Side-chain substitutions in a minibinder against an Allochromatium zinc ribbon domain-containing protein

This site poses the problem of covering a greasy surface while satisfying the polar groups around it. The target, a zinc ribbon domain-containing protein from Allochromatium, presents helices in which leucines, a valine, an isoleucine and aromatic rings lie beside serines and acidic side chains. All structures and binding effects described here are computed, not measured.

Target sequence: MERCPNCRARLGEEANCRRCGLDLSRLIETEQAAERLLIAGVGHLLADEREAARQSLLRSRALHDTDLVGSLLDFLKYSEKHFNHG

Starting binder, 91 residues: SPAVAAALRALYRSRNGRRLLRAARRDGSPAQRRKAREVEREYERNPPDEIEGIPLSKEAILAYLELHALLDGDNPRLRALVDRLRRRVAQ

A model of the two together, with the target as the first chain:
């Protein structure tokens, strides 16, 4: 997160926006939780644990929707299409 | 490598992947533009049919992540993640 969602001031390292005072700690924690879920989802992919990977990646996207997590979900979706002739 | 080729095709098939490829073709470094053309060429040469799955091998997963690390600009967090995962796989 590069800019305050309230006032769009560029953010430093503090848990509060210096311009408007918005407490960012919950947003920062949410983004960090999404990253842990993404990493866990990739770990599940590497262990060939498809359903666990899907659940972790879906939860990650629900917390912080990124191009990467969406693309990983697409990758998993295409790896699961195994139909007879069809 | 078949796993790498499959990862290239999977990227093009993804809507998020196509956005990344379009941006790389438009505004990318020479390396990013070359990689985007490689992905497009692989897809055109070997378009996946609807029923063919992508092998979920460690090589394919890492190749897919490496594509994102390259095409999404200088993303040091993603590159660090890929390096960590490679070390894990090598063990």
């Amino acid at each position: 997160m590069e800019r305050c969602p309230n006032c769009r001031a560029r953010l430093g390292e503090e848990a509060n926006c210096r311009r408007c005072g918005l407490d960012l700690s919950r947003l920062i924690e949410t983004e960090q939780a999404a990253e842990r879920l993404l990493i866990a989802g990739v770990g599940h992919l590497l262990a060939d644990e498809r359903e666990a990977a899907r659940q972790s990646l879906l939860r990650s996207r629900a917390l912080h929707d990124t191009d990467l997590v969406g693309s990983l979900l697409d990758f998993l979706k295409y790896s699961e299409k195994h139909f007879n002739h069809g | 490598s078949p796993a790498v080729a499959a990862a290239l095709r999977a990227l093009y098939r993804s809507r998020n992947g196509r956005r990344l490829l379009r941006a790389a073709r438009r505004d990318g470094s020479p390396a990013q533009r070359r990689k985007a053309r490689e992905v497009e060429r692989e897809y055109e040469r070997n378009p996946p049919d609807e029923i063919e799955g992508i092998p979920l091998s460690k090589e394919a997963i890492l190749a897919y992540l490496e594509l994102h690390a390259l095409l999404d600009g200088d993303n040091p967090r993603l590159r660090a993640l890929v390096d960590r995962l490679r070390r894990r796989v090598a063990q």

In the starting design, the binder's fourth helix lies across target L45, L46, L72 and F75, and its fifth reaches target E35, I39 and V42. Binder residues 13–19 meet target D67, G70, S71, D74 and Y78, while a long loop also touches target Y78. Every substitution is in the binder. Each variant is built on the current lead, initially the starting design, and replaces it only if predicted to bind better.

1. The variant is S14K+E50Q+G53Q. Binder S14 hydrogen-bonds to target D74; in the long loop, E50 has no steady partner and G53 grazes target Y78 and K81. The predicted outcome is a steep decline in binding. No reliable complex emerges. Lysine could in principle pair with aspartate, but may be too long to replace serine's short-range bond; the two glutamines could also contribute.

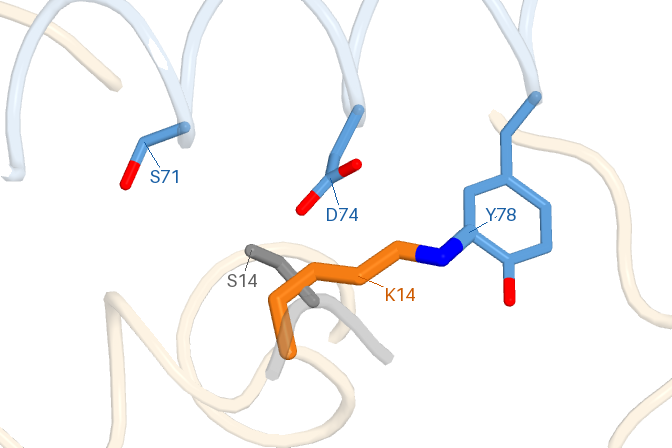
S14K near target S71, D74 and Y78, with the old side chain gray, the new one orange and target residues blue. In every panel, a dashed line is a polar contact in that particular model; the text counts only contacts that most of the models share.

2. A60V+Y64Q+R77D alters the fourth and fifth helices. Binder A60 brushes target F75, Y64 hydrogen-bonds to target S71 and rests against S71, L72 and F75, and R77 forms a salt bridge with target E35. Predicted binding is far worse than that of the current lead. The binder finds no dependable placement. Removing a central ring and facing target E35 with a like charge are both plausible causes.

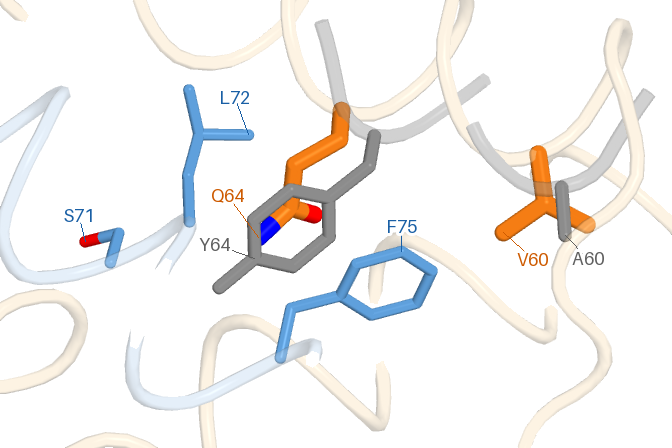
Y64Q and A60V beside target S71, L72 and F75.

3. N16A+R19V replaces two second-helix residues: N16 lies against target G70 and S71, and R19 forms a salt bridge with target D67. The pair is a large predicted loss for binding. The complex is too uncertain to assign contacts, but neither new side chain can hydrogen-bond or offset a charge, which probably suits this acidic edge poorly.

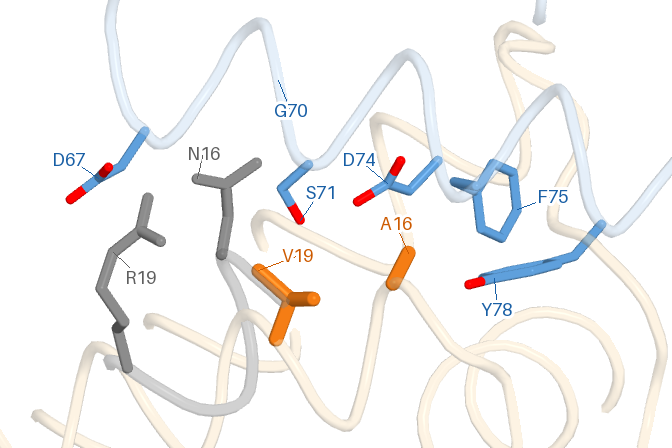
N16A and R19V overlaid on the earlier pose, near target D67, G70, S71 and D74.

4. G53L+Y64H+L85A changes the loop glycine near target Y78 and K81, the tyrosine on target S71, L72 and F75, and a fifth-helix leucine touching target V42. Carrying these, the binder is essentially unchanged in predicted binding, and the current lead stays. The pose differs, however: H64 touches only target F75, and L53 and A85 have no steady partners. These contacts do not explain why predicted binding holds up.

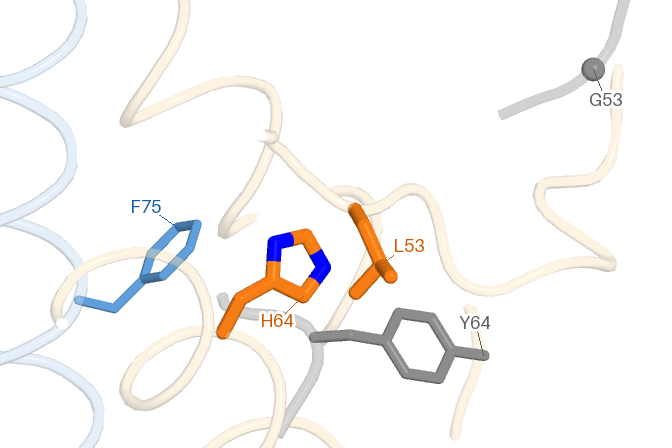
Y64H and G53L with target F75, the old binder overlaid on the new pose.

5. E50Y+I54S alters the long loop, where E50 is free and I54 lies against target Y78, sharing a backbone-to-backbone hydrogen bond with it. Predicted target binding is greatly diminished. Y50 gains a backbone hydrogen bond to target Y78 and touches H82, but S54 only skims target R50 and S79, and binder R13 loses its backbone bond to Y78. The new contacts apparently cannot replace the original hold on this tyrosine.

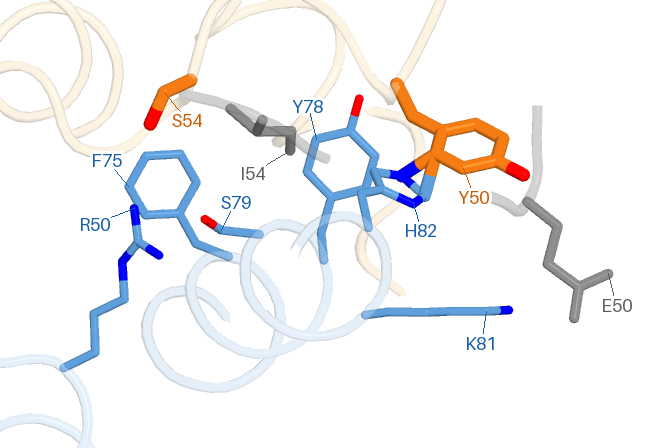
I54S and E50Y among target R50, F75, Y78, S79, K81 and H82.

6. A10Y+L85Y puts aromatic rings in place of first-helix A10, which touches target F75, and L85, which touches target V42. With both in place, the binder is expected to bind much worse. No credible pose is found. Either ring might crowd the interface, and their effects cannot be separated.

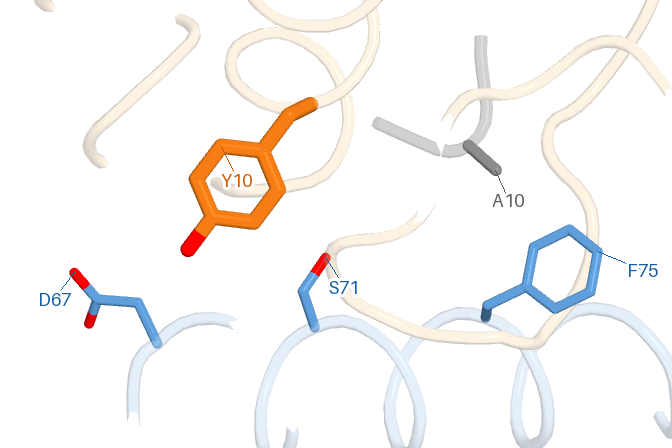
A10Y overlaid on the earlier pose, near target D67, S71 and F75.

7. The variant is R15E+E50F. Second-helix R15 is marginally in contact with target D74, and E50 has no regular partner. The predicted outcome is a decline. E15 stays at the fringe of D74, and F50 finds nothing to cover. Binder N16 gains a hydrogen bond to target D74, while Y64 loses one to target S71. Reversing a positive charge near an aspartate is likely to be unfavorable.

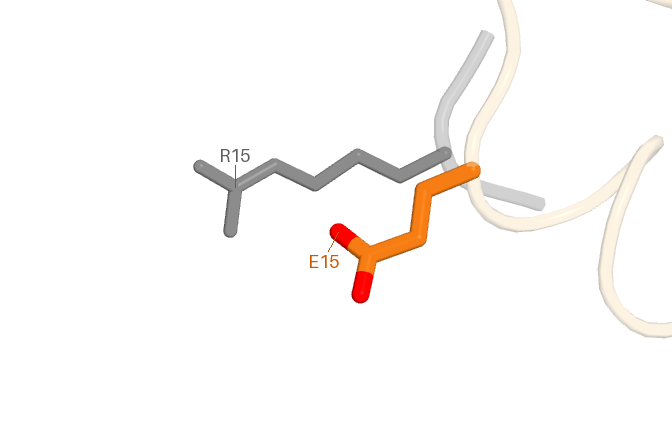
R15E, with no target residue close enough to be drawn.

8. N16H+L65F+R88D changes N16, against target G70 and S71; fourth-helix L65, against target L72; and fifth-helix R88, just reaching target G43. Binding is predicted to be far weaker than that of the current lead. No trustworthy pose results. Two rigid rings may fit poorly where smaller side chains already meet the target, though the charge reversal could also matter.

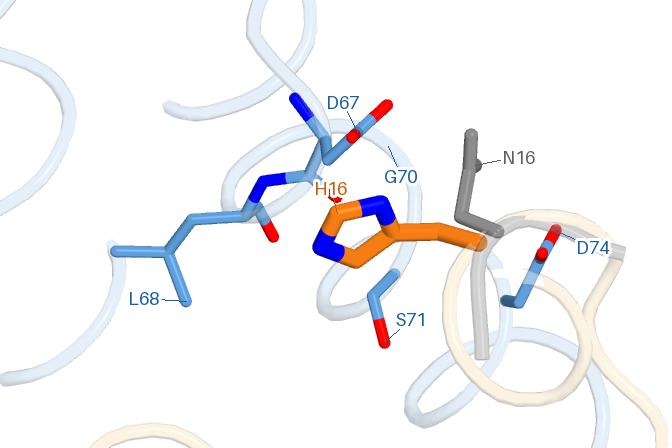
N16H overlaid on the earlier pose, near target D67, L68, G70, S71 and D74.

9. A10R+I51F+L85T replaces A10 on target F75, loop residue I51 at the margin of target K81, H82 and F83, and L85 on target V42. The combination is a heavy predicted loss. The binder's placement is unresolved. As with A10Y, a large side chain takes the place of a methyl group against F75, a possible but unisolated cause.

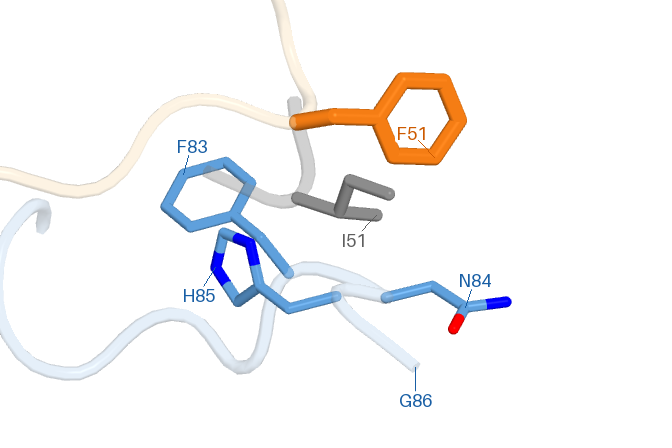
I51F near target F83, N84, H85 and G86.

10. G53L+L85A repeats two substitutions from variant 4 while keeping Y64. G53 grazes target Y78 and K81, and L85 touches target V42. Carrying the pair, the binder is improved in predicted binding and becomes the current lead. L53 lies against target E80 and K81, presumably on their aliphatic stems, while A85 only brushes target L46. Binder N16, R77 and L81 gain packing against target D67, E35 and L38, respectively. The smaller residue 85 may let the fifth helix settle closer, but credit belongs to the pair. Comparison with variant 4 suggests that Y64H is a cost in this setting.

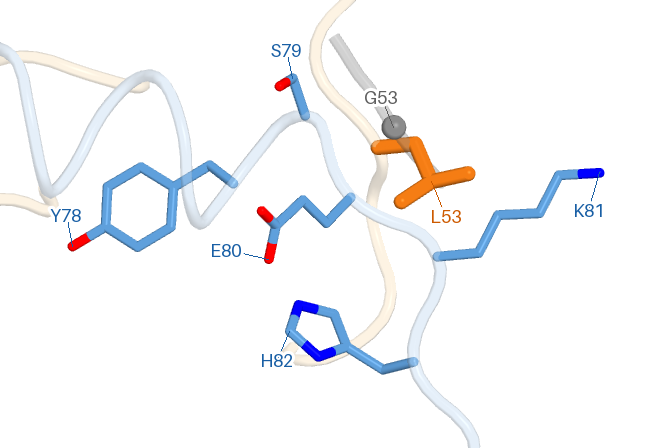
G53L beside target Y78, S79, E80, K81 and H82.

11. S14K+A85L replaces the serine bonded to target D74 and restores leucine at position 85, where alanine skims target L46. Predicted target binding is sharply diminished. No reliable complex forms. Because the starting design accommodates L85, and variant 1 also lacks a reliable pose, suspicion falls mainly on K14.

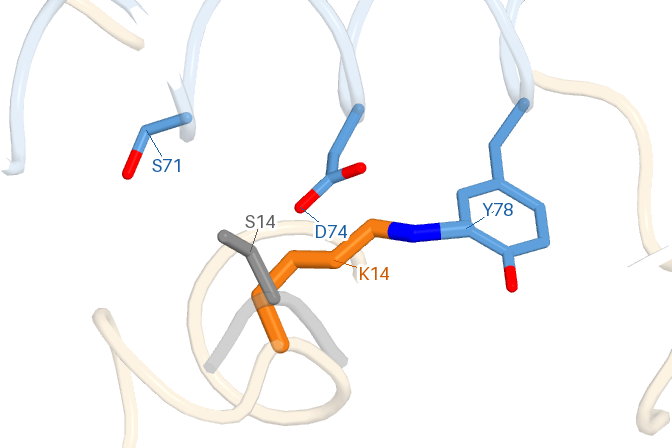
S14K beside target S71, D74 and Y78.

12. A31E+A60S+Y64H changes third-helix A31, which has no steady target contact; A60, at the edge of target F75; and Y64, which covers target S71, L72 and F75 and bonds to the S71 backbone. With these in place, the binder is expected to bind better, and it becomes the current lead. H64 retains all three packing partners, S60 now rests on F75, and E31 remains uninvolved. Binder S14 gains contact with target S71, and N16 hydrogen-bonds to target D67. The smaller ring may permit a closer fit, but given variant 4, any benefit seems to depend on the accompanying substitutions.

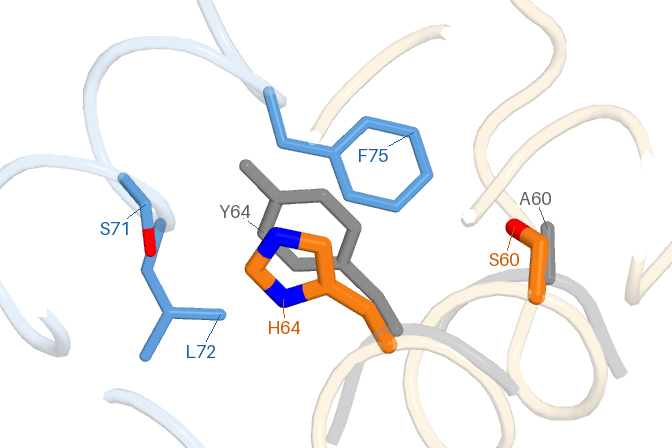
Y64H and A60S against target S71, L72 and F75.

13. The variant is I61V+L65I, in the fourth helix. I61 contacts target L45 and L46, and L65 contacts target L72. The predicted outcome is weaker binding. The pose shifts: V61 keeps both partners, but I65 leaves L72 and only grazes target V42, and binder L81 loses target L38. This hydrophobic patch appears sensitive to side-chain length and branching.

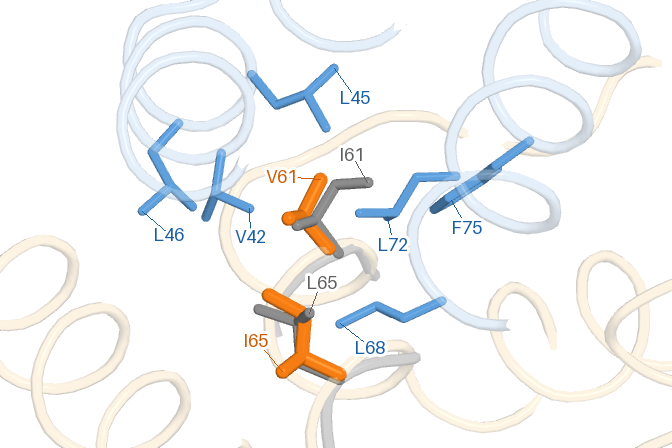
I61V and L65I among target V42, L45, L46, L68, L72 and F75.

14. L53N+L56E makes two loop leucines polar. L53 lies on target E80 and K81, and L56 sits among target L45, F75, L76 and S79. Predicted binding is worse than that of the current lead. In a different pose, N53 has no steady partner, and E56 touches target H82 through packing and a backbone hydrogen bond. Burying a carboxylate in the former leucine site would probably be costly.

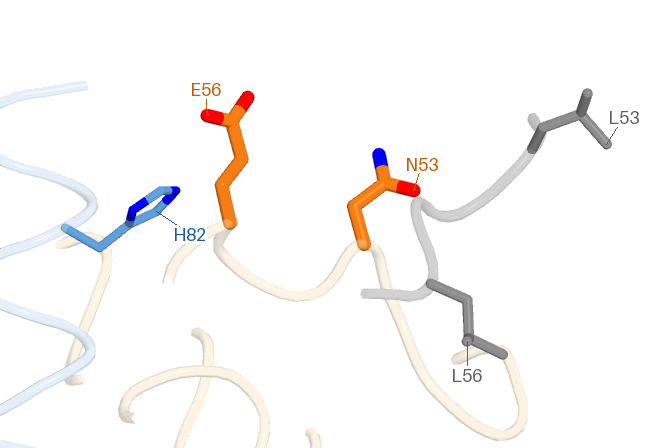
L56E and L53N with target H82, the old binder overlaid on the new pose.

15. A10Y+L20F+E52R replaces A10 on target F75, second-helix L20 at the fringe of target D67, and loop residue E52 at the fringe of target Y78. The set is a large predicted loss. Y10 hydrogen-bonds to the backbone of target S71 and F75 and touches both, along with D74 and Y78; F20 stays marginal and R52 is free. Binder H64 gains a bond to target S71, but the R13–Y78 and N16–D67 bonds and S14–S71 packing (binder residue first) disappear. The tyrosine may win its contacts by displacing its neighbors.

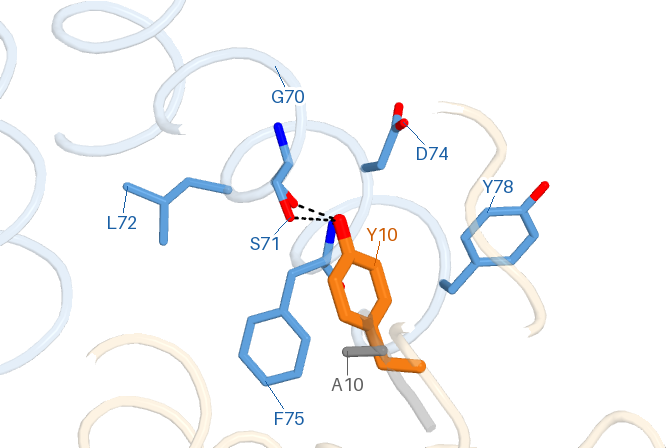
A10Y among target G70, S71, L72, D74, F75 and Y78.

16. E52Y+S60F introduces rings where E52 brushes target Y78 and S60 rests on target F75. Carrying them, the binder is impaired in predicted binding. Neither ring finds a new partner. Binder H64, L65 and H68 gain contacts with target S71, L68 and D67, respectively, yet the same three interactions vanish as in variant 15. Bulk beside F75 may again unseat binder residues 13–16.

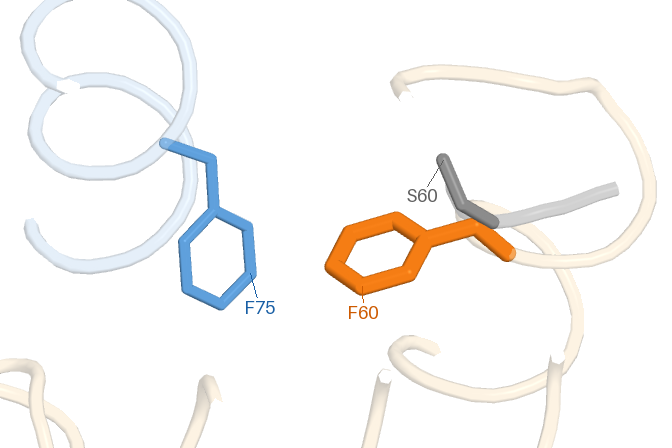
S60F against target F75.

17. L56H+H68S replaces the loop leucine among target L45, F75, L76 and S79, and the fourth-helix histidine that touches target L68 and hydrogen-bonds to target S71. Predicted target binding is severely diminished. The binder adopts another pose, with H56 lying against and hydrogen-bonding to target H82, and S68 out of steady contact. As in variant 14, a polar residue 56 leaves the hydrophobic site, and serine is probably too short to replace H68.

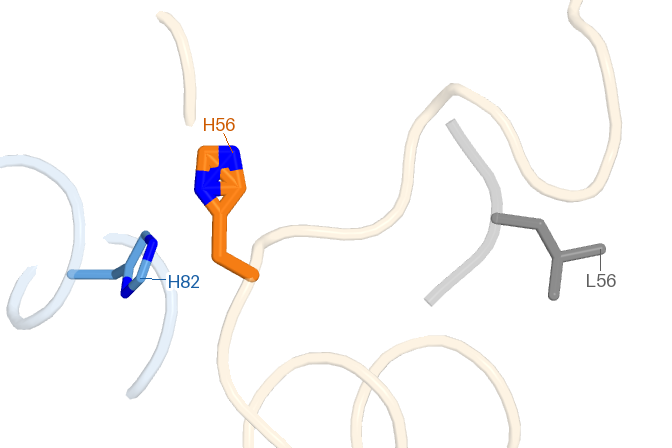
L56H with target H82, the old binder overlaid on the new pose.

18. R13Y+N16G+L53I changes first-helix R13, which touches target Y78 and shares a backbone hydrogen bond with it; N16, which bonds to target D67 and touches G70 and S71; and L53, on target E80 and K81. The resulting binder is expected to bind much worse. The pose shifts, and none of the new residues holds a steady contact. Binder S14, L56 and S60 also lose interactions with target D74, L45 and F75, respectively. Glycine removes the amide and may loosen the second helix, though the blame cannot be apportioned.

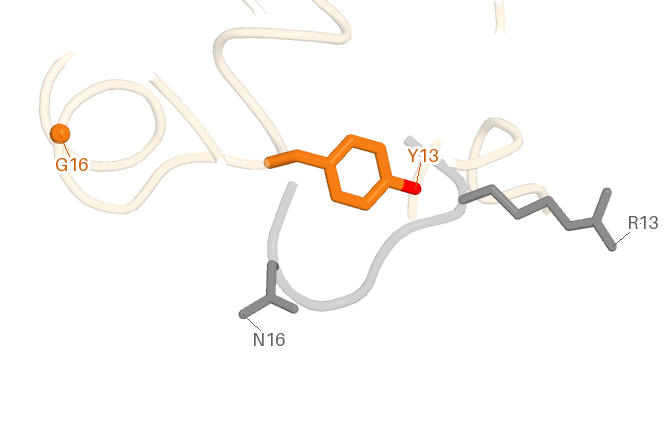
N16G and R13Y, the old binder overlaid on the new pose, with no target residue close enough to be drawn.

19. The variant is N16T+A85V. N16 bonds to target D67 and lies against G70 and S71, while A85 skims target L46. The predicted outcome is a decline. V85 now packs against L46, but T16 keeps only a packing contact with D67. Among other rearrangements, binder H64 gains a bond to target S71, while S14 and L56 lose contact with target S71 and L76, respectively. Threonine probably lacks the reach of asparagine's amide.

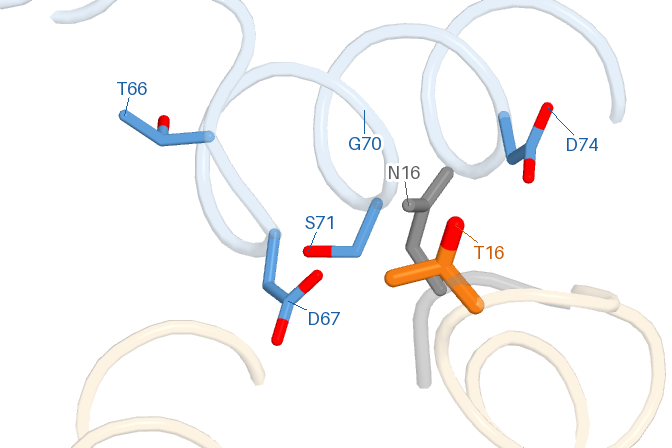
N16T near target T66, D67, G70, S71 and D74.

The best design overall is variant 12, carrying A31E+G53L+A60S+Y64H+L85A. It is predicted to bind far better than the starting design, with a confidently modelled interface.

Final binder: SPAVAAALRALYRSRNGRRLLRAARRDGSPEQRRKAREVEREYERNPPDEIELIPLSKESILAHLELHALLDGDNPRLRALVDRARRRVAQ

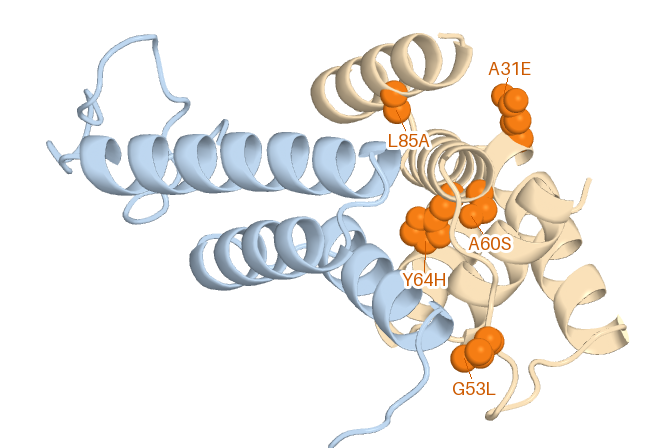
The final complex, with the target pale blue, the binder pale orange and side chains that differ from the start as orange spheres.

The predictions favor a close-fitting hydrophobic center with short polar side chains along its acidic edge, although every variant changes several positions, so individual preferences remain inferences. Binder L56, I61, L65 and L81 supply the aliphatic surface for target L38, I39, V42, L45, L46, L72 and L76. Target F75 is best surrounded by small residues at binder positions 10 and 60 and a ring at 64, with histidine favored there alongside S60 and E31. Leucine at 53 is favored together with alanine at 85.

At the edges, the favored design keeps hydrogen bonds from binder S14, N16 and H68 to target D74, D67 and S71, respectively, and salt bridges from R19 and R77 to target D67 and E35. Binder R13 and I54 hold target Y78 through packing and backbone bonds. The predictions argue against bulk at binder positions 10 and 60, lysine at 14, replacement of N16, polar residues at 56, and acids facing the target's carboxylates. New contacts tend not to help when they come at the expense of these existing ones.